An arginine on one of the target's strands sits at the heart of this site, where loops from both chains of an antibody Fv meet its backbone and side chain. The target is a WG repeat-containing protein from Anaerotignum sp. (possibly a single domain of it). All structures and outcomes here are computed, not measured, with effects on binding predicted from the scores of modelled interfaces.

Target sequence: MGYQGIYRYYDKNGEISRETYELQSGFSEGLSAVLDKETGKYGYADEKGNMVISPTFDYAERFQDGYAVVKQIIPNENGIRTVKVGVIKNPLMR

Starting design: VH: QVQLVQSGAEVKKPGSSVKVSCKASGGSSSSFILDISWVRQAPGQGLEWMGGILRTRGTINYAQKFQGRVTITADESTSTAYMELSSLRSEDTAVYYCARIRDSGVLPVWGQGTTVTVSS VL: DIQMTQSPSSVSTSVGDRVTITCRASQDIDILLAWYQQKPGKAPKLLIYDTDRLQSGVPSRFSGSGSGTDFTLTISTLQPEDFATYYCQQNVSDPLTFGGGTKVDIK

The predicted pose of the binder on its target:
Amino acid sequence: MGYQGIYRYYDKNGEISRETYELQSGFSEGLSAVLDKETGKYGYADEKGNMVISPTFDYAERFQDGYAVVKQIIPNENGIRTVKVGVIKNPLMR
Amino acid sequence: QVQLVQSGAEVKKPGSSVKVSCKASGGSSSSFILDISWVRQAPGQGLEWMGGILRTRGTINYAQKFQGRVTITADESTSTAYMELSSLRSEDTAVYYCARIRDSGVLPVWGQGTTVTVSS
Amino acid sequence: DIQMTQSPSSVSTSVGDRVTITCRASQDIDILLAWYQQKPGKAPKLLIYDTDRLQSGVPSRFSGSGSGTDFTLTISTLQPEDFATYYCQQNVSDPLTFGGGTKVDIK
């Protein structure tokens, strides 16, 4: 069950590019993780294909109980990278 | 997506230098074209990172083993990165790859490789 | 520098087999581990990044697991096109370092 046909072209006209983005897990609580294939970053898109959370995470889980676990790989100027783990609130449930 | 095309094979004498080019084309974002790492592979051996340039962050890093012999540069006007290795020795005989590097340190796209042979 | 130790160095196997390759880091690298496939005469190809994330276009028979220092690449049902050499790579710190490789050959 590929999600590659669900995303939309995203350009200055507001559409999400199918060649740029790949839906990952299917929708949970109205959002699906979306991979930006060029950067390797994840964001979240709604069921209409709108990007709701811009691709900024290096790891993104499904929303459960209004929250999702995310991770970011943070490079520093000394060539060392650290993993920051966070929890984000579903913006559609406010 | 982004493609990386490298310059052709070279035969070099010990003590000389080689400069390998890596031209980026395609893709939807030019900001990733000049984030390039260089990795080499001696015959029958594994992969060895030499260094990289992150134009998106304004940094250049070299593996200590190559510090002083390797110079990595980039020309944004031609979308081309370069790696120059000086004071060549026979053990520098290898295939030299350029690879696109994400800020996470992952190498999703590789050039076809450039064979450099160092012999008398 | 972070040393990456792969095992086994080679494996002889048959189409349809499950293949498991391990990679050990000399220090904690969290989840910052990638796997590459390389066929003779070709550049390496990214398979998995961040331990268990499949690169786009990579078949689901490939999977990764681990954290900290011990990591595994698994090919659930080997296909003819999977005969290749596999490398792990840590992306915690420069210099980026690779394992010594695991050659998967036909039995």
């Amino acid at each position: 069950m590929g999600y590659q046909g669900i995303y939309r072209y995203y350009d200055k006209n507001g559409e999400i590019s199918r060649e740029t983005y790949e839906l990952q897990s299917g929708f949970s609580e109205g959002l699906s993780a979306v991979l930006d294939k060029e950067t390797g970053k994840y964001g979240y898109a709604d069921e209409k294909g709108n990007m709701v959370i811009s691709p900024t995470f290096d790891y993104a889980e499904r929303f459960q109980d209004g929250y999702a676990v995310v991770k970011q790989i943070i490079p520093n100027e000394n060539g060392i990278r650290t993993v920051k783990v966070g929890v984000i609130k579903n913006p559609l449930m406010r | 997506q982004v493609q990386l095309v490298q310059s052709g094979a070279e035969v070099k004498k010990p003590g000389s230098s080689v400069k390998v080019s890596c031209k980026a084309s395609g893709g939807s974002s030019s900001s990733f074209i000049l984030d390039i790492s260089w990795v080499r592979q001696a015959p029958g051996q594994g992969l060895e990172w030499m260094g990289g340039i992150l134009r998106t962050r304004g940094t250049i890093n070299y593996a200590q083993k190559f510090q002083g012999r390797v110079t990595i540069t980039a020309d944004e006007s031609t979308s081309t990165a370069y790696m120059e290795l000086s004071s060549l020795r026979s053990e520098d005989t290898a295939v030299y790859y350029c690879a696109r590097i994400r800020d996470s340190g992952v190498l999703p796209v590789w050039g076809q490789g450039t064979t450099v042979t160092v012999s008398s | 520098d972070i040393q990456m130790t792969q095992s086994p160095s080679s494996v002889s196997t048959s189409v349809g087999d499950r293949v498991t390759i391990t990679c050990r880091a000399s220090q904690d690298i969290d989840i910052l581990l990638a796997w590459y496939q390389q066929k003779p005469g070709k550049a390496p190809k990214l398979l998995i990044y961040d331990t268990d994330r499949l690169q786009s276009g990579v078949p689901s028979r490939f999977s990764g697991s681990g954290s900290g220092t011990d990591f595994t690449l698994t090919i659930s049902t080997l296909q003819p096109e999977d005969f290749a050499t596999y490398y792990c790579q840590q992306n915690v710190s420069d210099p980026l370092t690779f394992g010594g490789g695991t050659k998967v050959d036909i039995k």

Residues are numbered sequentially along each chain, not by an antibody scheme. The central arginine is the target's Arg81, flanked by a nonpolar patch of Ile73, Ile80 and Val83. Elsewhere, the target's loop from Lys37 to Thr39 faces the heavy chain. Each variant is built on the running best and compared with it.

What comes of changing light serine 93 to threonine? The score is essentially unchanged, and the starting design remains the running best. In CDR-L3, Ser93 rests against the target's Ile80, whereas threonine only brushes Ile80 and Gly79. The extra methyl group seems to find nothing useful to fill.

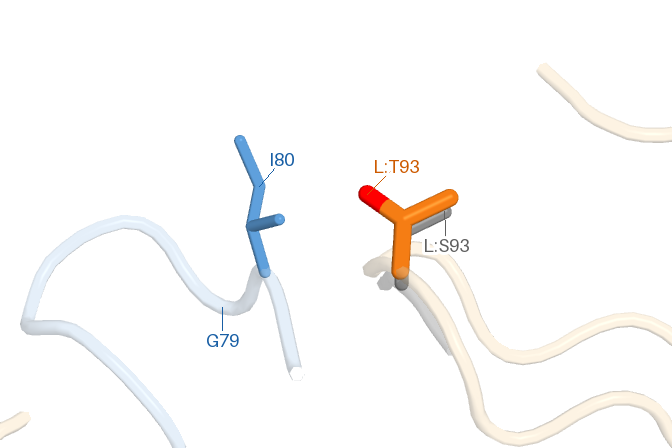
Light serine 93 to threonine near the target's Gly79 and Ile80, with the old side chain gray, the new one orange and target residues blue. Dashes in these pictures mark polar contacts in a single prediction; the text follows the consensus of the predictions, so the two can differ.

And next door, light valine 92 to arginine? The modelled interface improves, and Arg92 is carried forward. Valine already pairs its backbone with that of the target's Arg81. Arginine keeps this pairing and adds a side-chain hydrogen bond to the same backbone, while heavy Ser28 loses a hydrogen bond to the target's Glu38. A polar side chain may suit this spot better than valine, though the new bond need not be the reason.

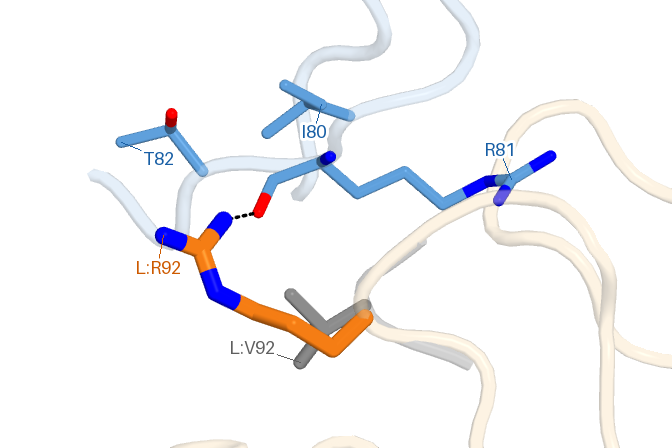
Light valine 92 to arginine beside the target's Ile80, Arg81 and Thr82.

How does heavy serine 104 to aspartate fare? It is predicted to weaken binding and is dropped. Like serine, aspartate at this CDR-H3 position lies against the target's Ile73 and hydrogen-bonds to Arg81 through its backbone, but it also brings a negative charge close to the target's Asp58. Heavy Arg102 loses its hold on the target's Thr39 and Gly40, and new light-chain contacts with the target's Tyr59 and Ala60 do not compensate. Repulsion is a plausible cause, especially with heavy Asp103 already near Asp58.

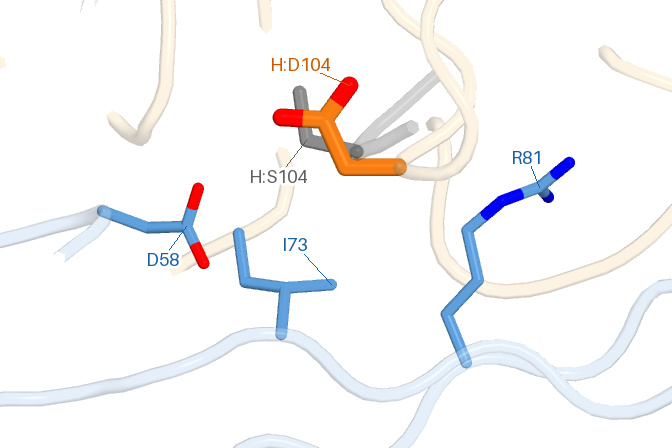
Heavy serine 104 to aspartate among the target's Asp58, Ile73 and Arg81.

What about heavy serine 28 to phenylalanine, in CDR-H1? The result is level by the score, so serine stays. Ser28 only grazes the target's Arg18 and Glu38, while the phenyl ring reaches the target's Tyr9. Aromatic contact can be valuable, but this one brings no computed benefit.

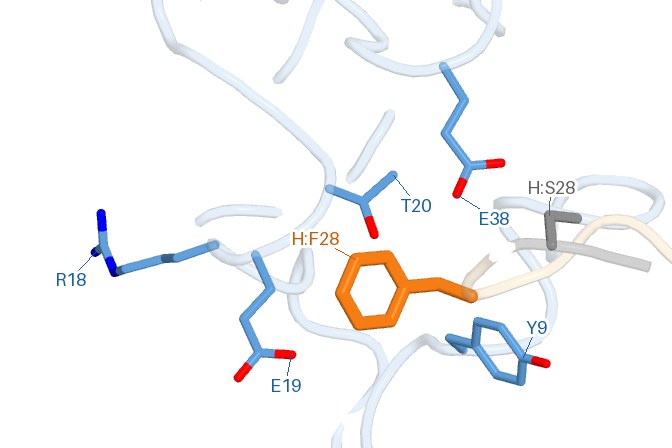
Heavy serine 28 to phenylalanine, with the target's Tyr9, Arg18, Glu19, Thr20 and Glu38.

What happens with light serine 93 to isoleucine? The modelled interface neither improves nor deteriorates, and the running best stands. Isoleucine leans on the target's Ile80 just as serine does. Elsewhere, heavy Arg102 loses a hydrogen bond to the target's Thr39 backbone, and light Ser56 slips off the target's Lys37. A larger nonpolar group apparently earns no more here than a small polar one.

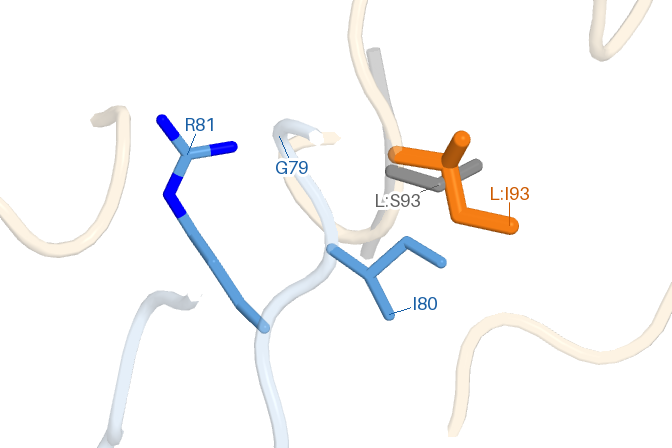
Light serine 93 to isoleucine next to the target's Gly79, Ile80 and Arg81.

Does heavy glycine 27 to arginine make a difference? It is computed to be neutral and is not kept. Glycine at this CDR-H1 position has no lasting contact with the target, and arginine forms a salt bridge with the target's Glu19. Exposed ion pairs often gain little, since both partners give up water and freedom of movement, and that may apply here.

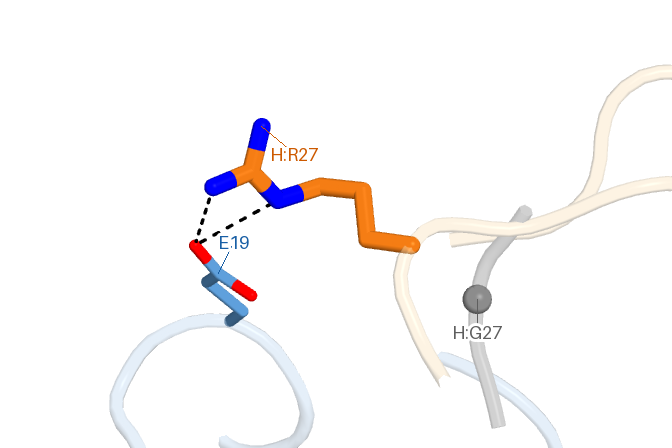
Heavy glycine 27 to arginine by the target's Glu19, with the old binder laid onto the new pose.

What if heavy serine 28 to arginine is combined with heavy arginine 102 to tyrosine? The variant is superior by the score and becomes the running best. Where serine hardly reaches the target, Arg28 forms salt bridges with its Asp36 and Glu38, lies against Glu38 and hydrogen-bonds to it through the backbone. In CDR-H3, Tyr102 covers the target's Thr39 and Gly40 as arginine does, but bonds to the backbone of Lys37 in place of Thr39.

Heavy Arg100 also gains a hydrogen bond to the target's Glu38 backbone, while light Asp50 is no longer close to the target's Asp58 and light Ser56 leaves Lys37. A closer, better charge-matched fit around this loop is a reasonable explanation, but neither substitution can be credited alone.

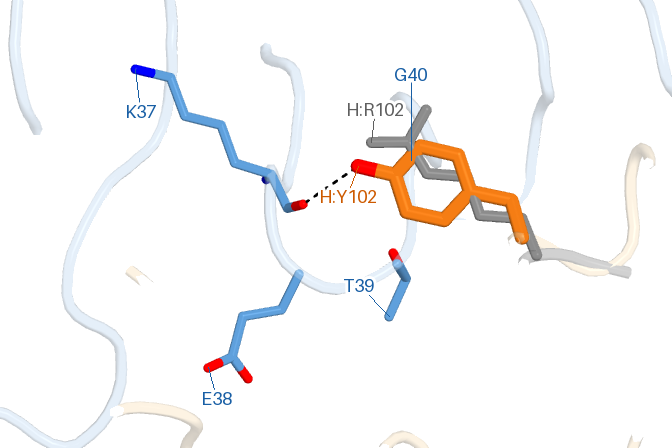
Heavy arginine 102 to tyrosine against the target's Lys37, Glu38, Thr39 and Gly40.

What is the effect of heavy aspartate 103 to serine? Predicted binding is about the same, and aspartate is retained. Asp103 forms a salt bridge with the target's Lys41 but also sits near the like-charged Asp58. Serine swaps the bridge for a hydrogen bond, removes the repulsion and keeps the backbone bond to the target's Arg81. The loss and the relief may cancel.

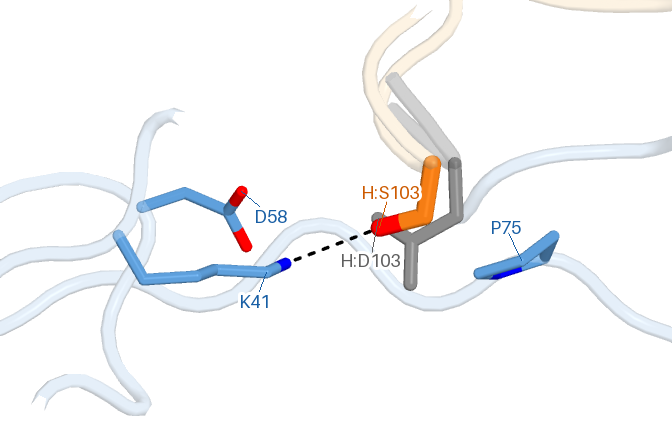
Heavy aspartate 103 to serine, with the target's Lys41, Asp58 and Pro75.

How does the framework respond to light tyrosine 49 to methionine? The score holds steady, and the running best is unchanged. Tyr49 hydrogen-bonds to the target's Tyr42, whereas methionine makes no persistent contact. Light Arg53 picks up a bond to Tyr42, and heavy Phe32 settles on the target's Thr39, so the tyrosine's contribution appears replaceable.

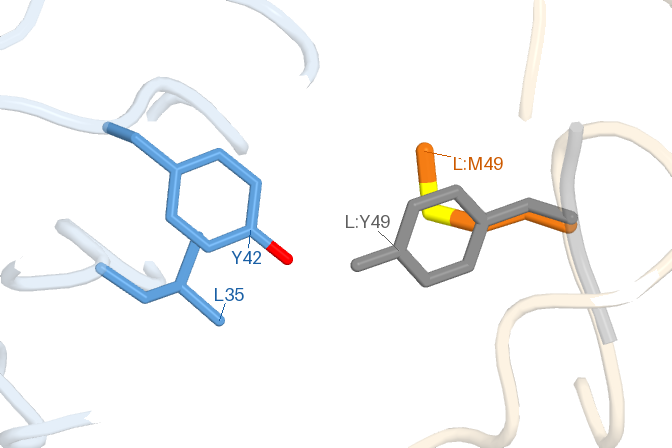
Light tyrosine 49 to methionine near the target's Leu35 and Tyr42.

What follows from heavy arginine 100 to isoleucine together with light aspartate 50 to arginine? The modelled interface deteriorates sharply, and both are discarded. Isoleucine cannot make Arg100's side-chain hydrogen bond to the target's Glu38 backbone and has no stable contact of its own. In CDR-L2, Asp50 only skims the target's Asp58 and Ile73, while arginine presses on Tyr59 and Ile73. The lost bond could be responsible, as could a bulky positive group near the target's Lys71; the pair does not separate them.

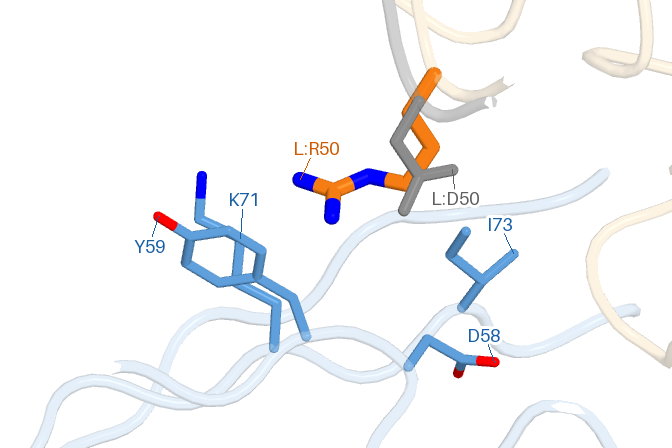
Light aspartate 50 to arginine among the target's Asp58, Tyr59, Lys71 and Ile73.

And light tyrosine 49 to isoleucine? This substitution is computed to be favorable and joins the running best. Like methionine, isoleucine gives up the bond to the target's Tyr42 and has no steady contact, so the gain seems indirect. Light Asp50 now forms a salt bridge with the target's Lys71, light Arg53 bonds to the target's Asp58 backbone, and heavy Tyr102 rests on the target's Lys37. The compact, branched side chain may let its neighbours settle in a way that tyrosine and methionine do not.

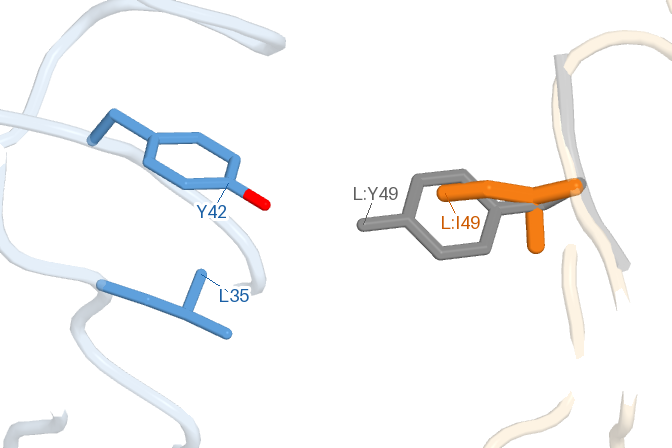
Light tyrosine 49 to isoleucine near the target's Leu35 and Tyr42.

Where does light serine 93 to aspartate lead? It makes no appreciable difference to the score, so serine remains. Both residues only brush the target's Gly79, Ile80 and Arg81, and the new charge forms no salt bridge. Light Arg92 loses its side-chain bond to the Arg81 backbone at no evident net cost.

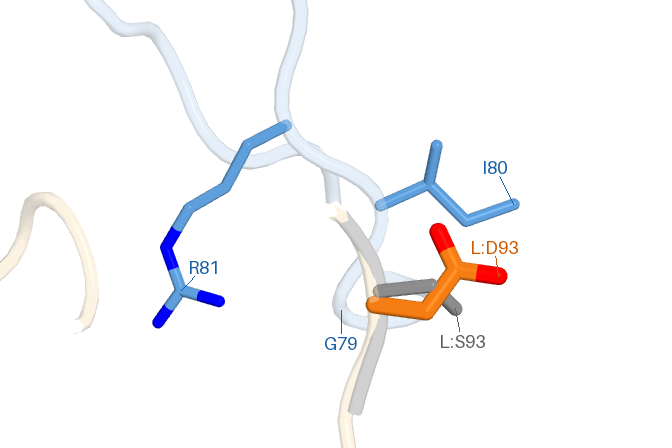
Light serine 93 to aspartate beside the target's Gly79, Ile80 and Arg81.

What does light leucine 96 to isoleucine do? The modelled interface is much as before, and leucine is kept. Either isomer sits in CDR-L3 at the fringe of the target's Arg81, probably too far out for the shifted branch to matter.

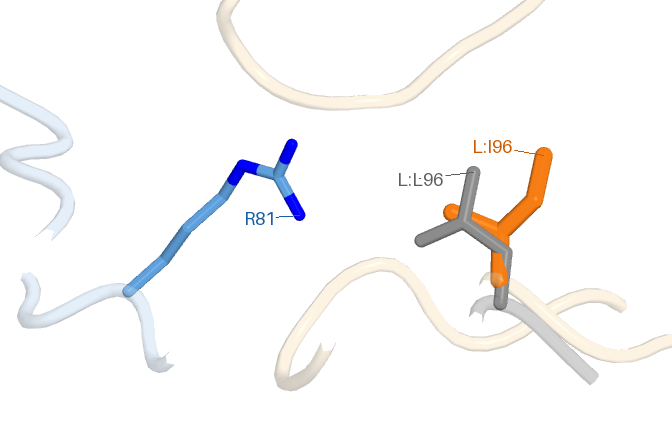
Light leucine 96 to isoleucine near the target's Arg81.

How does light aspartate 94 to leucine compare? It is inferior by the score and is set aside. Asp94, also in CDR-L3, forms a salt bridge with the target's Arg81, lies against Gly79 and pairs with its backbone. Leucine makes only glancing contact with either. Light Asp50 and Arg53 also move away from the target's Lys71, and light Asn91 loses a backbone bond to Arg81. The carboxylate likely helps hold this loop in place.

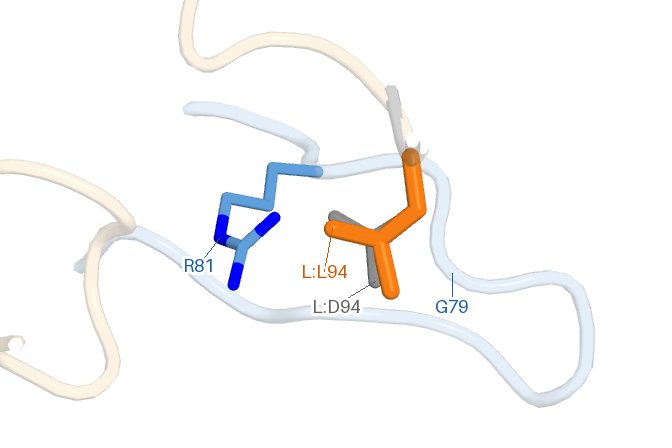
Light aspartate 94 to leucine, with the target's Gly79 and Arg81.

What results from light arginine 92 to aspartate? The charge reversal is predicted to leave binding about unchanged, and Arg92 stays. The backbone pairing with the target's Arg81 survives, though the side-chain bond goes. Positive charge therefore seems unnecessary, and arginine's earlier advantage may lie in replacing valine with something polar. The same Lys71 and light Asn91 contacts disappear as with Leu94, here without penalty, which suggests that Leu94 suffers mainly from its own lost contacts.

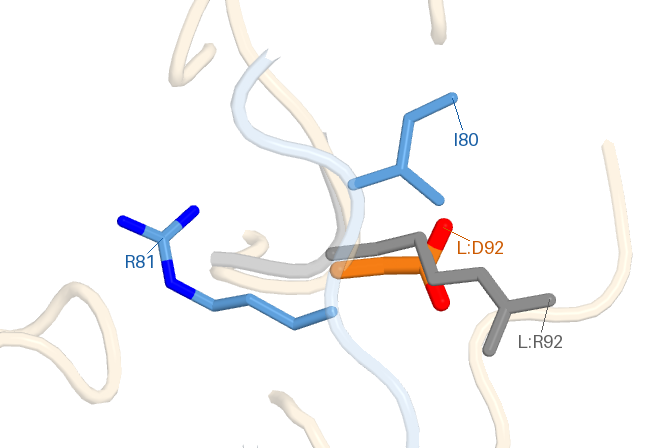
Light arginine 92 to aspartate beside the target's Ile80 and Arg81.

The best design overall carries heavy serine 28 to arginine, heavy arginine 102 to tyrosine, light tyrosine 49 to isoleucine and light valine 92 to arginine. It is far superior to the start by the score, and its interface is predicted with confidence.

Final design: VH: QVQLVQSGAEVKKPGSSVKVSCKASGGRSSSFILDISWVRQAPGQGLEWMGGILRTRGTINYAQKFQGRVTITADESTSTAYMELSSLRSEDTAVYYCARIYDSGVLPVWGQGTTVTVSS VL: DIQMTQSPSSVSTSVGDRVTITCRASQDIDILLAWYQQKPGKAPKLLIIDTDRLQSGVPSRFSGSGSGTDFTLTISTLQPEDFATYYCQQNRSDPLTFGGGTKVDIK

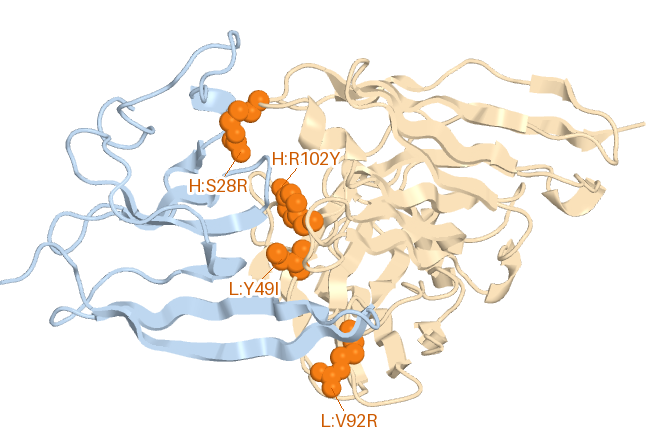
The whole final complex, with the target pale blue, the binder pale orange and the side chains that differ from the start as orange spheres.

So what does this target want from a binder? The predictions favor surrounding its Arg81 with backbone hydrogen bonds from heavy 103 and 104 and light 92, plus a salt bridge from light Asp94, while light Leu32 covers the adjacent nonpolar patch. At the target's Asp36 to Gly40, they favor heavy Arg28 and Tyr102 as a pair, with heavy Arg100 retained. Isoleucine is preferred at light 49, and a polar residue of either charge appears to suit light 92.

Light 93 tolerates every side chain tried, and the substitutions at heavy 27, heavy 103 and light 96 change little. The predictions argue against negative charge at heavy 104 near the target's Asp58, leucine in place of light Asp94, and above all heavy Ile100 combined with light Arg50.